The target is a phage protein with this sequence: MIKQDLYKQIAFAAIGSGIKMFVKLYCNDTTLEVIGVEEAHIDGTTRLRYTGYADGVGFNFFADEIDVVMV

The starting minibinder has this sequence: SDKMTKKEVKALIKGLVAVIKAIDAAAAGDDKGIEAQYERSKELAKLIKGRAKRRFLRVVKKMKEKNFDEMGELMLNIVLDYLKENA

Predicted structure:
Amino acid sequence: MIKQDLYKQIAFAAIGSGIKMFVKLYCNDTTLEVIGVEEAHIDGTTRLRYTGYADGVGFNFFADEIDVVMV
Amino acid sequence: SDKMTKKEVKALIKGLVAVIKAIDAAAAGDDKGIEAQYERSKELAKLIKGRAKRRFLRVVKKMKEKNFDEMGELMLNIVLDYLKENA
């Protein structure tokens, strides 16, 4: 709960300040640059869906998939 | 003024990362991990100035005390206030 709020604030602060934010996901060792975050309504709940980018390919993920955050 | 430089904002964001890692270490019972993030947070605090530094140092103190609930809440409030002021 608090971790998801912290991830949200990292993404907003980094994007808003022109600071690059990168993540690695648990099931993939590819480093993704976080370029966006949006609300997604899934199974009657609201979650934040992140968009990460690597080598011209976009990936969507949620906070619980994040293994490492790098700034 | 009280406006943070980009370098200071980056240090604050790295502080957010350290807080998250300390929460994860605490959940895993990893005292060495908690201590590592405490030491990193002390170094990050050196890069931040003014009011933001004083507030972040309170986060660092809560991390040392292993009061992770207050640590997380304080950290969240620092960033929310930054976003409101720079919206």

Nothing here was measured; all structures and effects on binding are computed predictions.

The first design makes the swap D24Y, and predicted affinity falls sharply. Asp24, on the binder's first helix, forms a salt bridge with the target's Lys3, whereas the tyrosine variant cannot be placed reliably on the target. Losing the negative charge is a likely cause. The starting sequence remains the baseline, the best design so far, on which each new one is built.

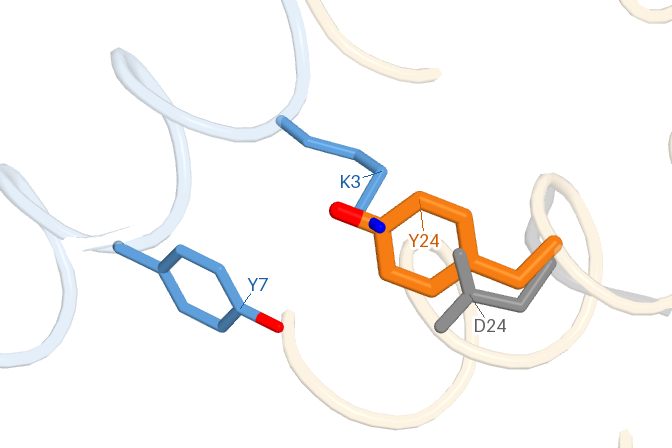
D24Y is overlaid on the baseline's pose near target Lys3 and Tyr7, with the old side chain gray, the new one orange and target residues blue. Here and below, any dashes link polar atoms that lie close in one sampled model; some don't hold up in repeat predictions, and the text doesn't count them.

Pairing K14R with I23W leaves predicted affinity about the same. Arg14 keeps the contact with target Val71 and adds a hydrogen bond to its backbone. Trp23 rests against target Ile2 and Leu6 instead of Lys3, while binder Leu76 loses touch with target Asp5. Gains and losses may cancel, and neither swap is kept.

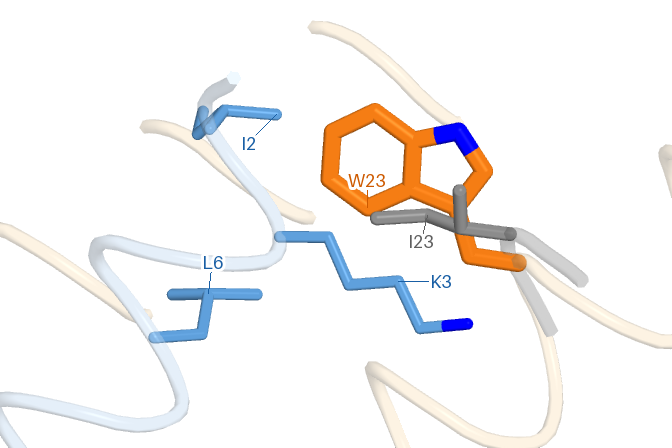
I23W is shown with target Ile2, Lys3 and Leu6.

With K6S, the modelled interaction gets weaker. The binder's Lys6 lies against target Ile19 and hydrogen-bonds to the backbone of Gly18. Serine, apparently too short for either job, only grazes Ile19.

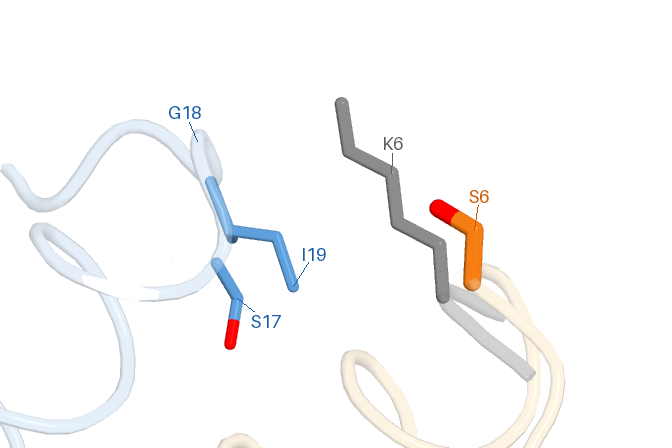
K6S appears beside target Ser17, Gly18 and Ile19.

The L16Y design is expected to be a weaker binder. Tyrosine retains leucine's contacts with target Leu6 and Ile10 and also reaches Gln9, but binder Ile23 loses target Lys3, and binder Leu76 loses target Asp5. The larger ring may hold the surrounding surfaces apart.

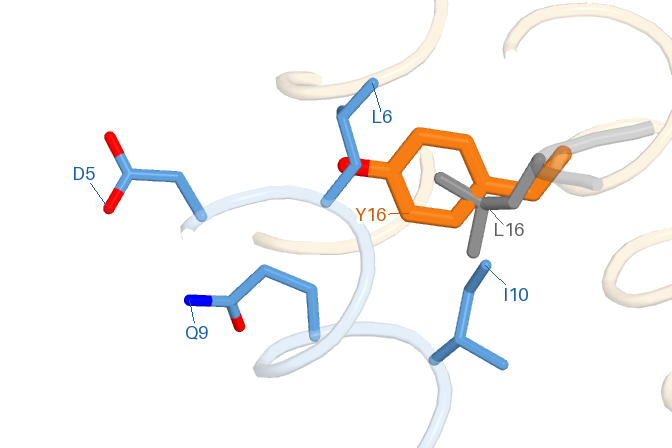
L16Y is drawn among target Asp5, Leu6, Gln9 and Ile10.

Next comes I13Y, and predicted affinity falls steeply. The binder's Ile13 fits against a nonpolar patch formed by target Ala13, Ala14 and Val71. With tyrosine, no dependable complex emerges, which suggests that the patch cannot accommodate a large ring with a polar tip.

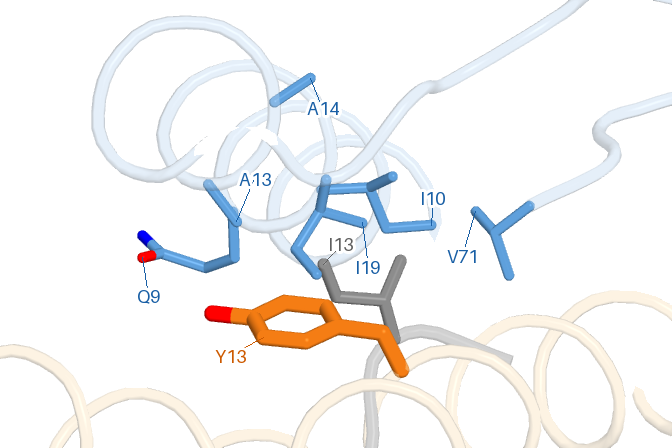
I13Y is shown with target residues including Ala13, Ala14 and Val71.

L83N, on the binder's fourth helix, makes the modelled interaction much stronger. Asparagine preserves leucine's contacts with target Phe12 and Ala13 and adds hydrogen bonds to the Gln9 side chain and the backbone of Gln9 and Ala13. Binder Tyr82 also gains contact with target Ala13, though binder Leu76 loses target Gln9. The amide probably helps by satisfying polar groups that leucine cannot bond with. This design becomes the baseline.

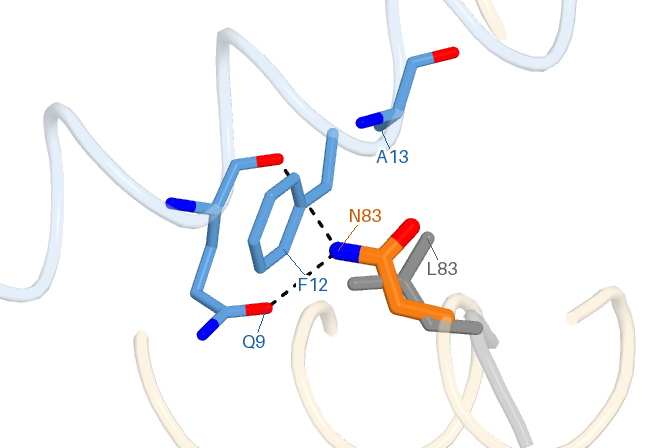
L83N is seen with target Gln9, Phe12 and Ala13.

When I13L and V79L are made together, predicted affinity rises. Leu13 still covers target Ala13, Ala14 and Val71 and now reaches Ile19, while Leu79 meets target Gln9 as valine did. A closer nonpolar fit is plausible, but the contributions of the two swaps cannot be separated. Both join Asn83 in the baseline.

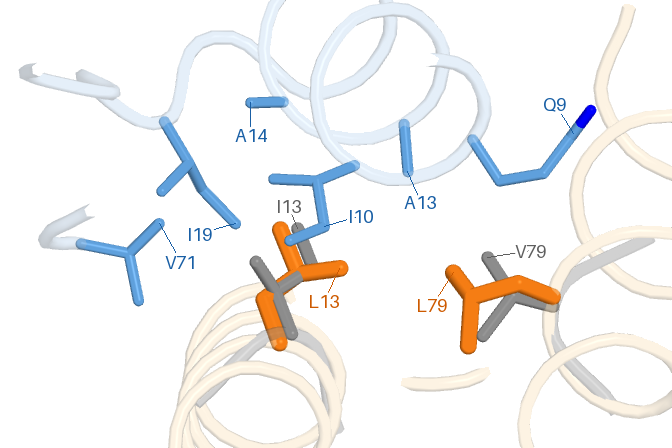
I13L and V79L appear with target residues including Gln9, Ala13, Ala14, Ile19 and Val71.

K14F is expected to give a weaker binder. In the current baseline, Lys14 both touches target Val71 and hydrogen-bonds to its backbone. Phenylalanine keeps the contact but gives up the bond and the positive charge, and a new contact between binder Val17 and target Val71 apparently does not compensate.

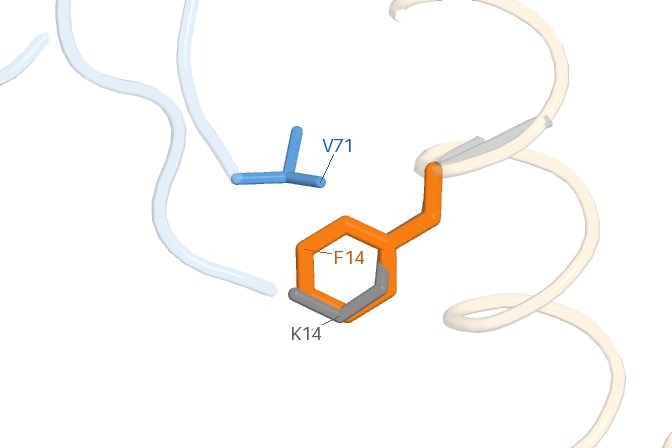
K14F is shown beside target Val71.

With L13W, the modelled interaction gets much weaker. Tryptophan reaches target Gln9 and Ile10 but leaves Ala14. Meanwhile, binder Lys6 and Lys10 come away from target Ile19, and Lys6 loses its bond to target Gly18. As with tyrosine, the ring seems too bulky for this site, and here its neighbours pay the price.

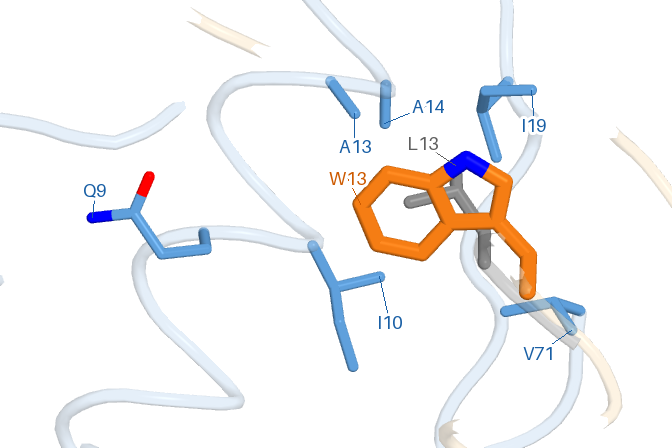
L13W is drawn among target Gln9, Ile10, Ala13, Ala14, Ile19 and Val71.

The swap A18V leaves predicted affinity essentially unchanged. Neither alanine nor valine makes lasting contact with the target from this spot on the first helix, so the added bulk has little to act on. The baseline keeps alanine.

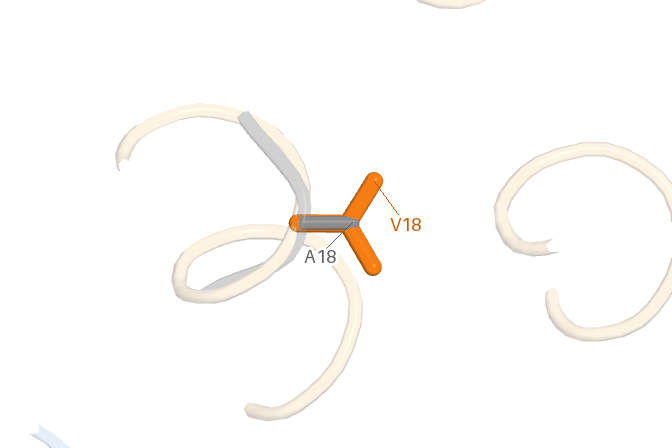
A18V is shown with no target residue near enough to draw.

The M75W design is expected to be a far weaker binder. Met75, on the binder's fourth helix, only brushes target Leu6, whereas tryptophan settles against it, and binder Leu79 gains contact with target Ile10. These added contacts do not explain the loss.

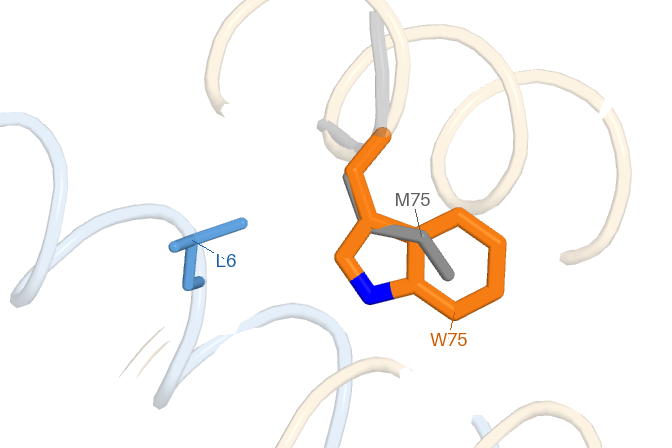
M75W appears next to target Leu6.

Combining D24Q with L80H makes predicted affinity fall. Neutral Gln24 trades the salt bridge to target Lys3 for glancing contacts with Lys3, Tyr7 and Asp67. His80 scarcely reaches target Gln9, against which leucine sat. Either swap could be responsible, although the result agrees with D24Y in suggesting that the charge matters.

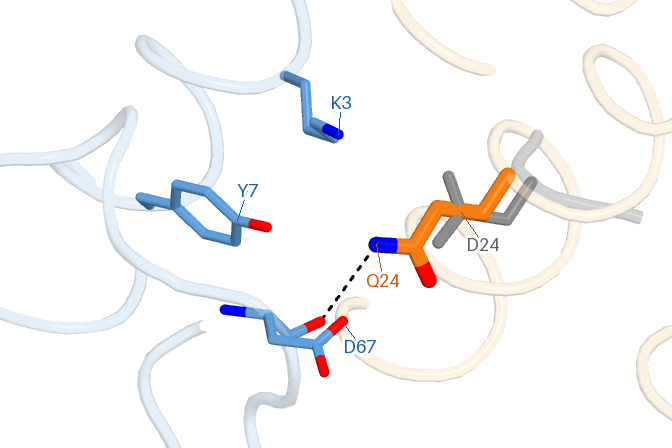
D24Q is seen with target Lys3, Tyr7 and Asp67.

With K14Y, the modelled interaction weakens. Tyrosine keeps both the contact with target Val71 and the hydrogen bond to its backbone, so that bond alone seems insufficient. What K14Y and K14F share is an aromatic ring in place of a flexible, positive side chain. Val71 ends the target chain as shown, and its terminal carboxylate may favor a positive partner.

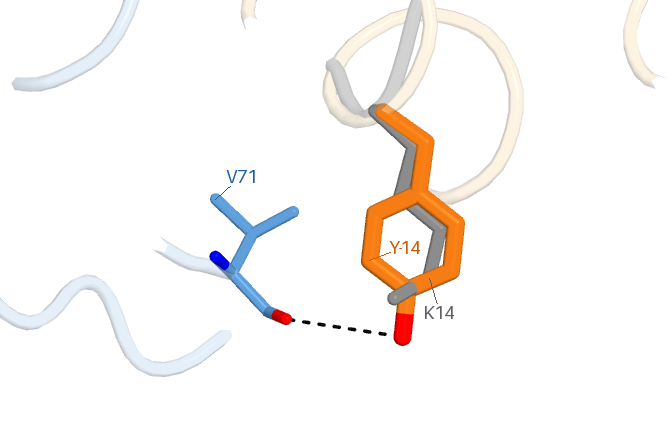
K14Y is drawn beside target Val71.

A design carrying K6Y and I23M holds predicted affinity about level. Tyr6 loses the hydrogen bond to target Gly18 but stays against Ile19, and Met23 touches target Lys3 as isoleucine did. Set beside K6S, this suggests that covering Ile19 matters more than the bond, unless Met23 is masking a loss. Neither swap is carried forward.

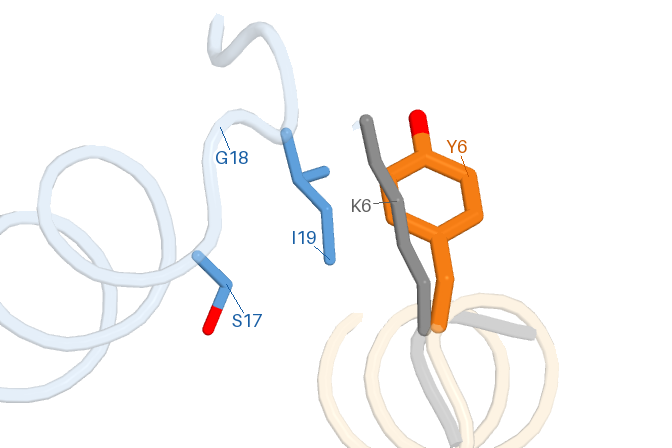
K6Y is shown with target Ser17, Gly18 and Ile19.

After the swaps K10R and L13K, predicted affinity drops sharply. In the baseline, binder Lys10 lies on target Ile19 and binder Leu13 covers the adjoining nonpolar patch, but the variant has no trustworthy bound arrangement. Burying a charge at position 13 is a likely problem, though Arg10 may contribute.

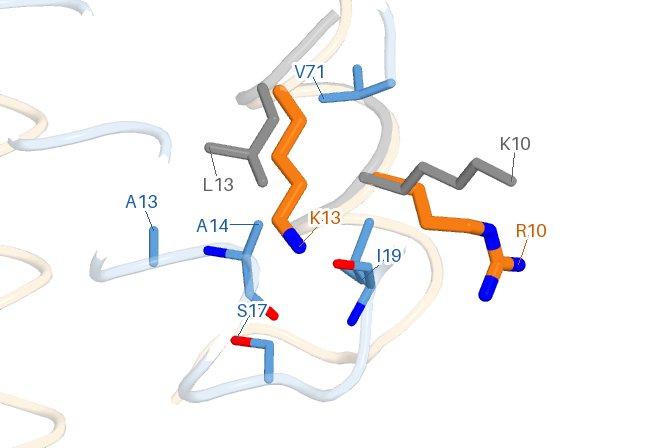
L13K and K10R are overlaid on the baseline's pose near target Ala13, Ala14, Ser17, Ile19 and Val71.

G72Y weakens the modelled interaction. Gly72, on the binder's fourth helix, hardly meets target Ile2 and Leu6, while tyrosine lies against both and hydrogen-bonds to Asp5. However, binder Leu76 loses its contact with target Ile2, so the ring may be displacing a better-fitting neighbour.

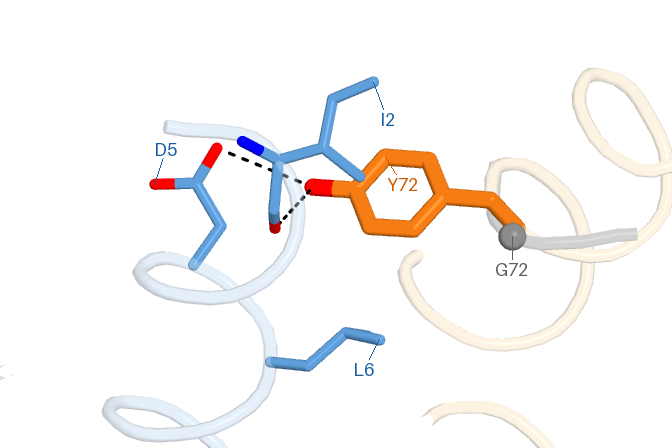
G72Y appears with target Ile2, Asp5 and Leu6.

The design with K14F and V17W is expected to be a much weaker binder. The baseline's Lys14 and Val17 engage target Val71 and Val69, respectively, whereas the variant's position on the target is uncertain. K14F alone costs less, which suggests that tryptophan adds crowding against the target strand bearing Val69.

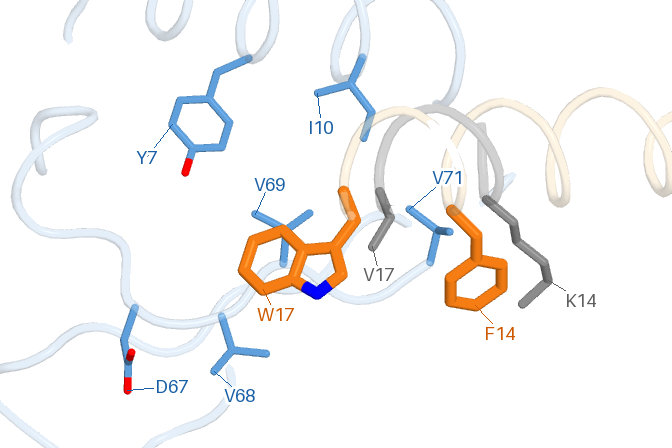
V17W and K14F are drawn with target residues including Tyr7, Ile10, Val69 and Val71.

With N83Q, predicted affinity falls. Glutamine still rests on target Phe12 and Ala13 but makes none of asparagine's hydrogen bonds to Gln9 and Ala13. Both side chains end in an amide, so the extra methylene probably carries that group out of position.

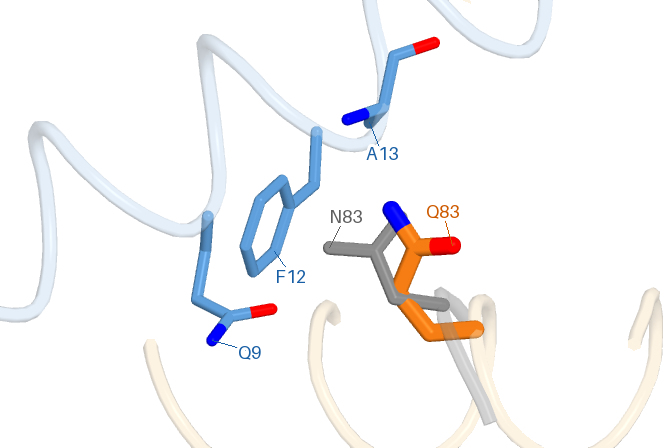
N83Q is shown beside target Gln9, Phe12 and Ala13.

The swap L16A makes the modelled interaction stronger. Alanine gives up leucine's contact with target Leu6 but keeps Ile10. Elsewhere, binder Met75 now sits against target Leu6, and binder Val17 gains target Val71. Together with L16Y, this suggests that a small residue here lets the surrounding surfaces close up. The swap is kept.

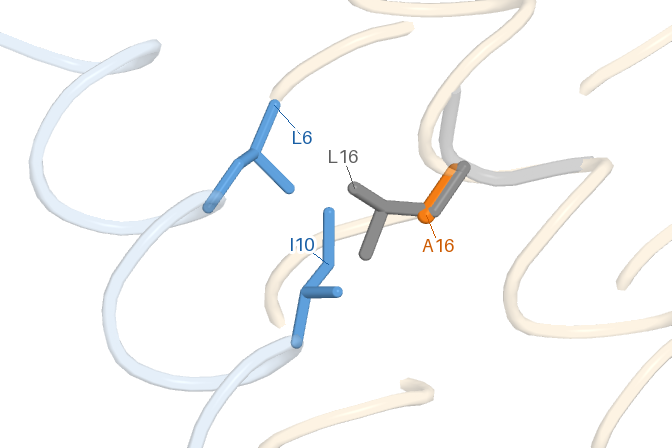
L16A is seen with target Leu6 and Ile10.

The best design overall combines I13L, L16A, V79L and L83N, and is expected to be a far stronger binder than the start. Its interface is predicted with confidence, and its sequence is: SDKMTKKEVKALLKGAVAVIKAIDAAAAGDDKGIEAQYERSKELAKLIKGRAKRRFLRVVKKMKEKNFDEMGELMLNILLDYNKENA

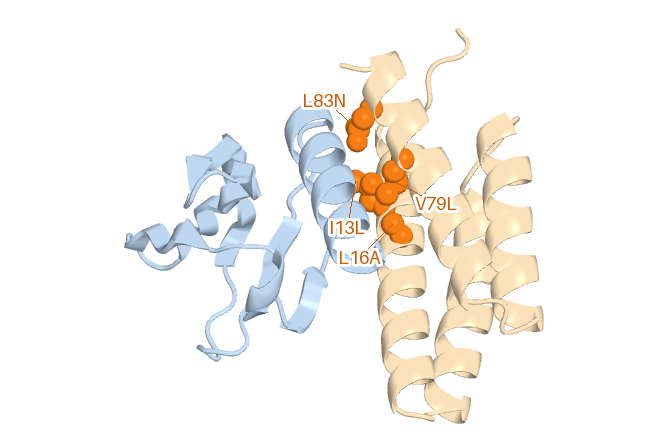
The whole final complex is shown with the target pale blue, the binder pale orange and the side chains that differ from the start as orange spheres.

Against this target, the predictions favor a closely fitting nonpolar face on the binder's first helix. That means leucine at 13 for target Ala13, Ala14, Ile19 and Val71, a small alanine at 16 over target Ile10, and a compact valine at 17 beside target Val69. Around this core, they favor aspartate at 24 to pair with target Lys3, a positive side chain at 14 near target Val71, and a residue at 6 long enough to cover target Ile19.

On the fourth helix, the clearest predicted preference is asparagine at 83, whose length suits hydrogen bonding to target Gln9 and Ala13. Leucines at 79 and 80 also meet that glutamine, though neither position is varied alone. The predictions disfavor aromatic rings at binder positions 13, 14, 16, 72 and 75, and probably also a ring at 17, a charge at 13 or the loss of the acid at 24. A larger side chain often adds contacts of its own while costing its neighbours theirs, so each swap is best judged across the whole interface.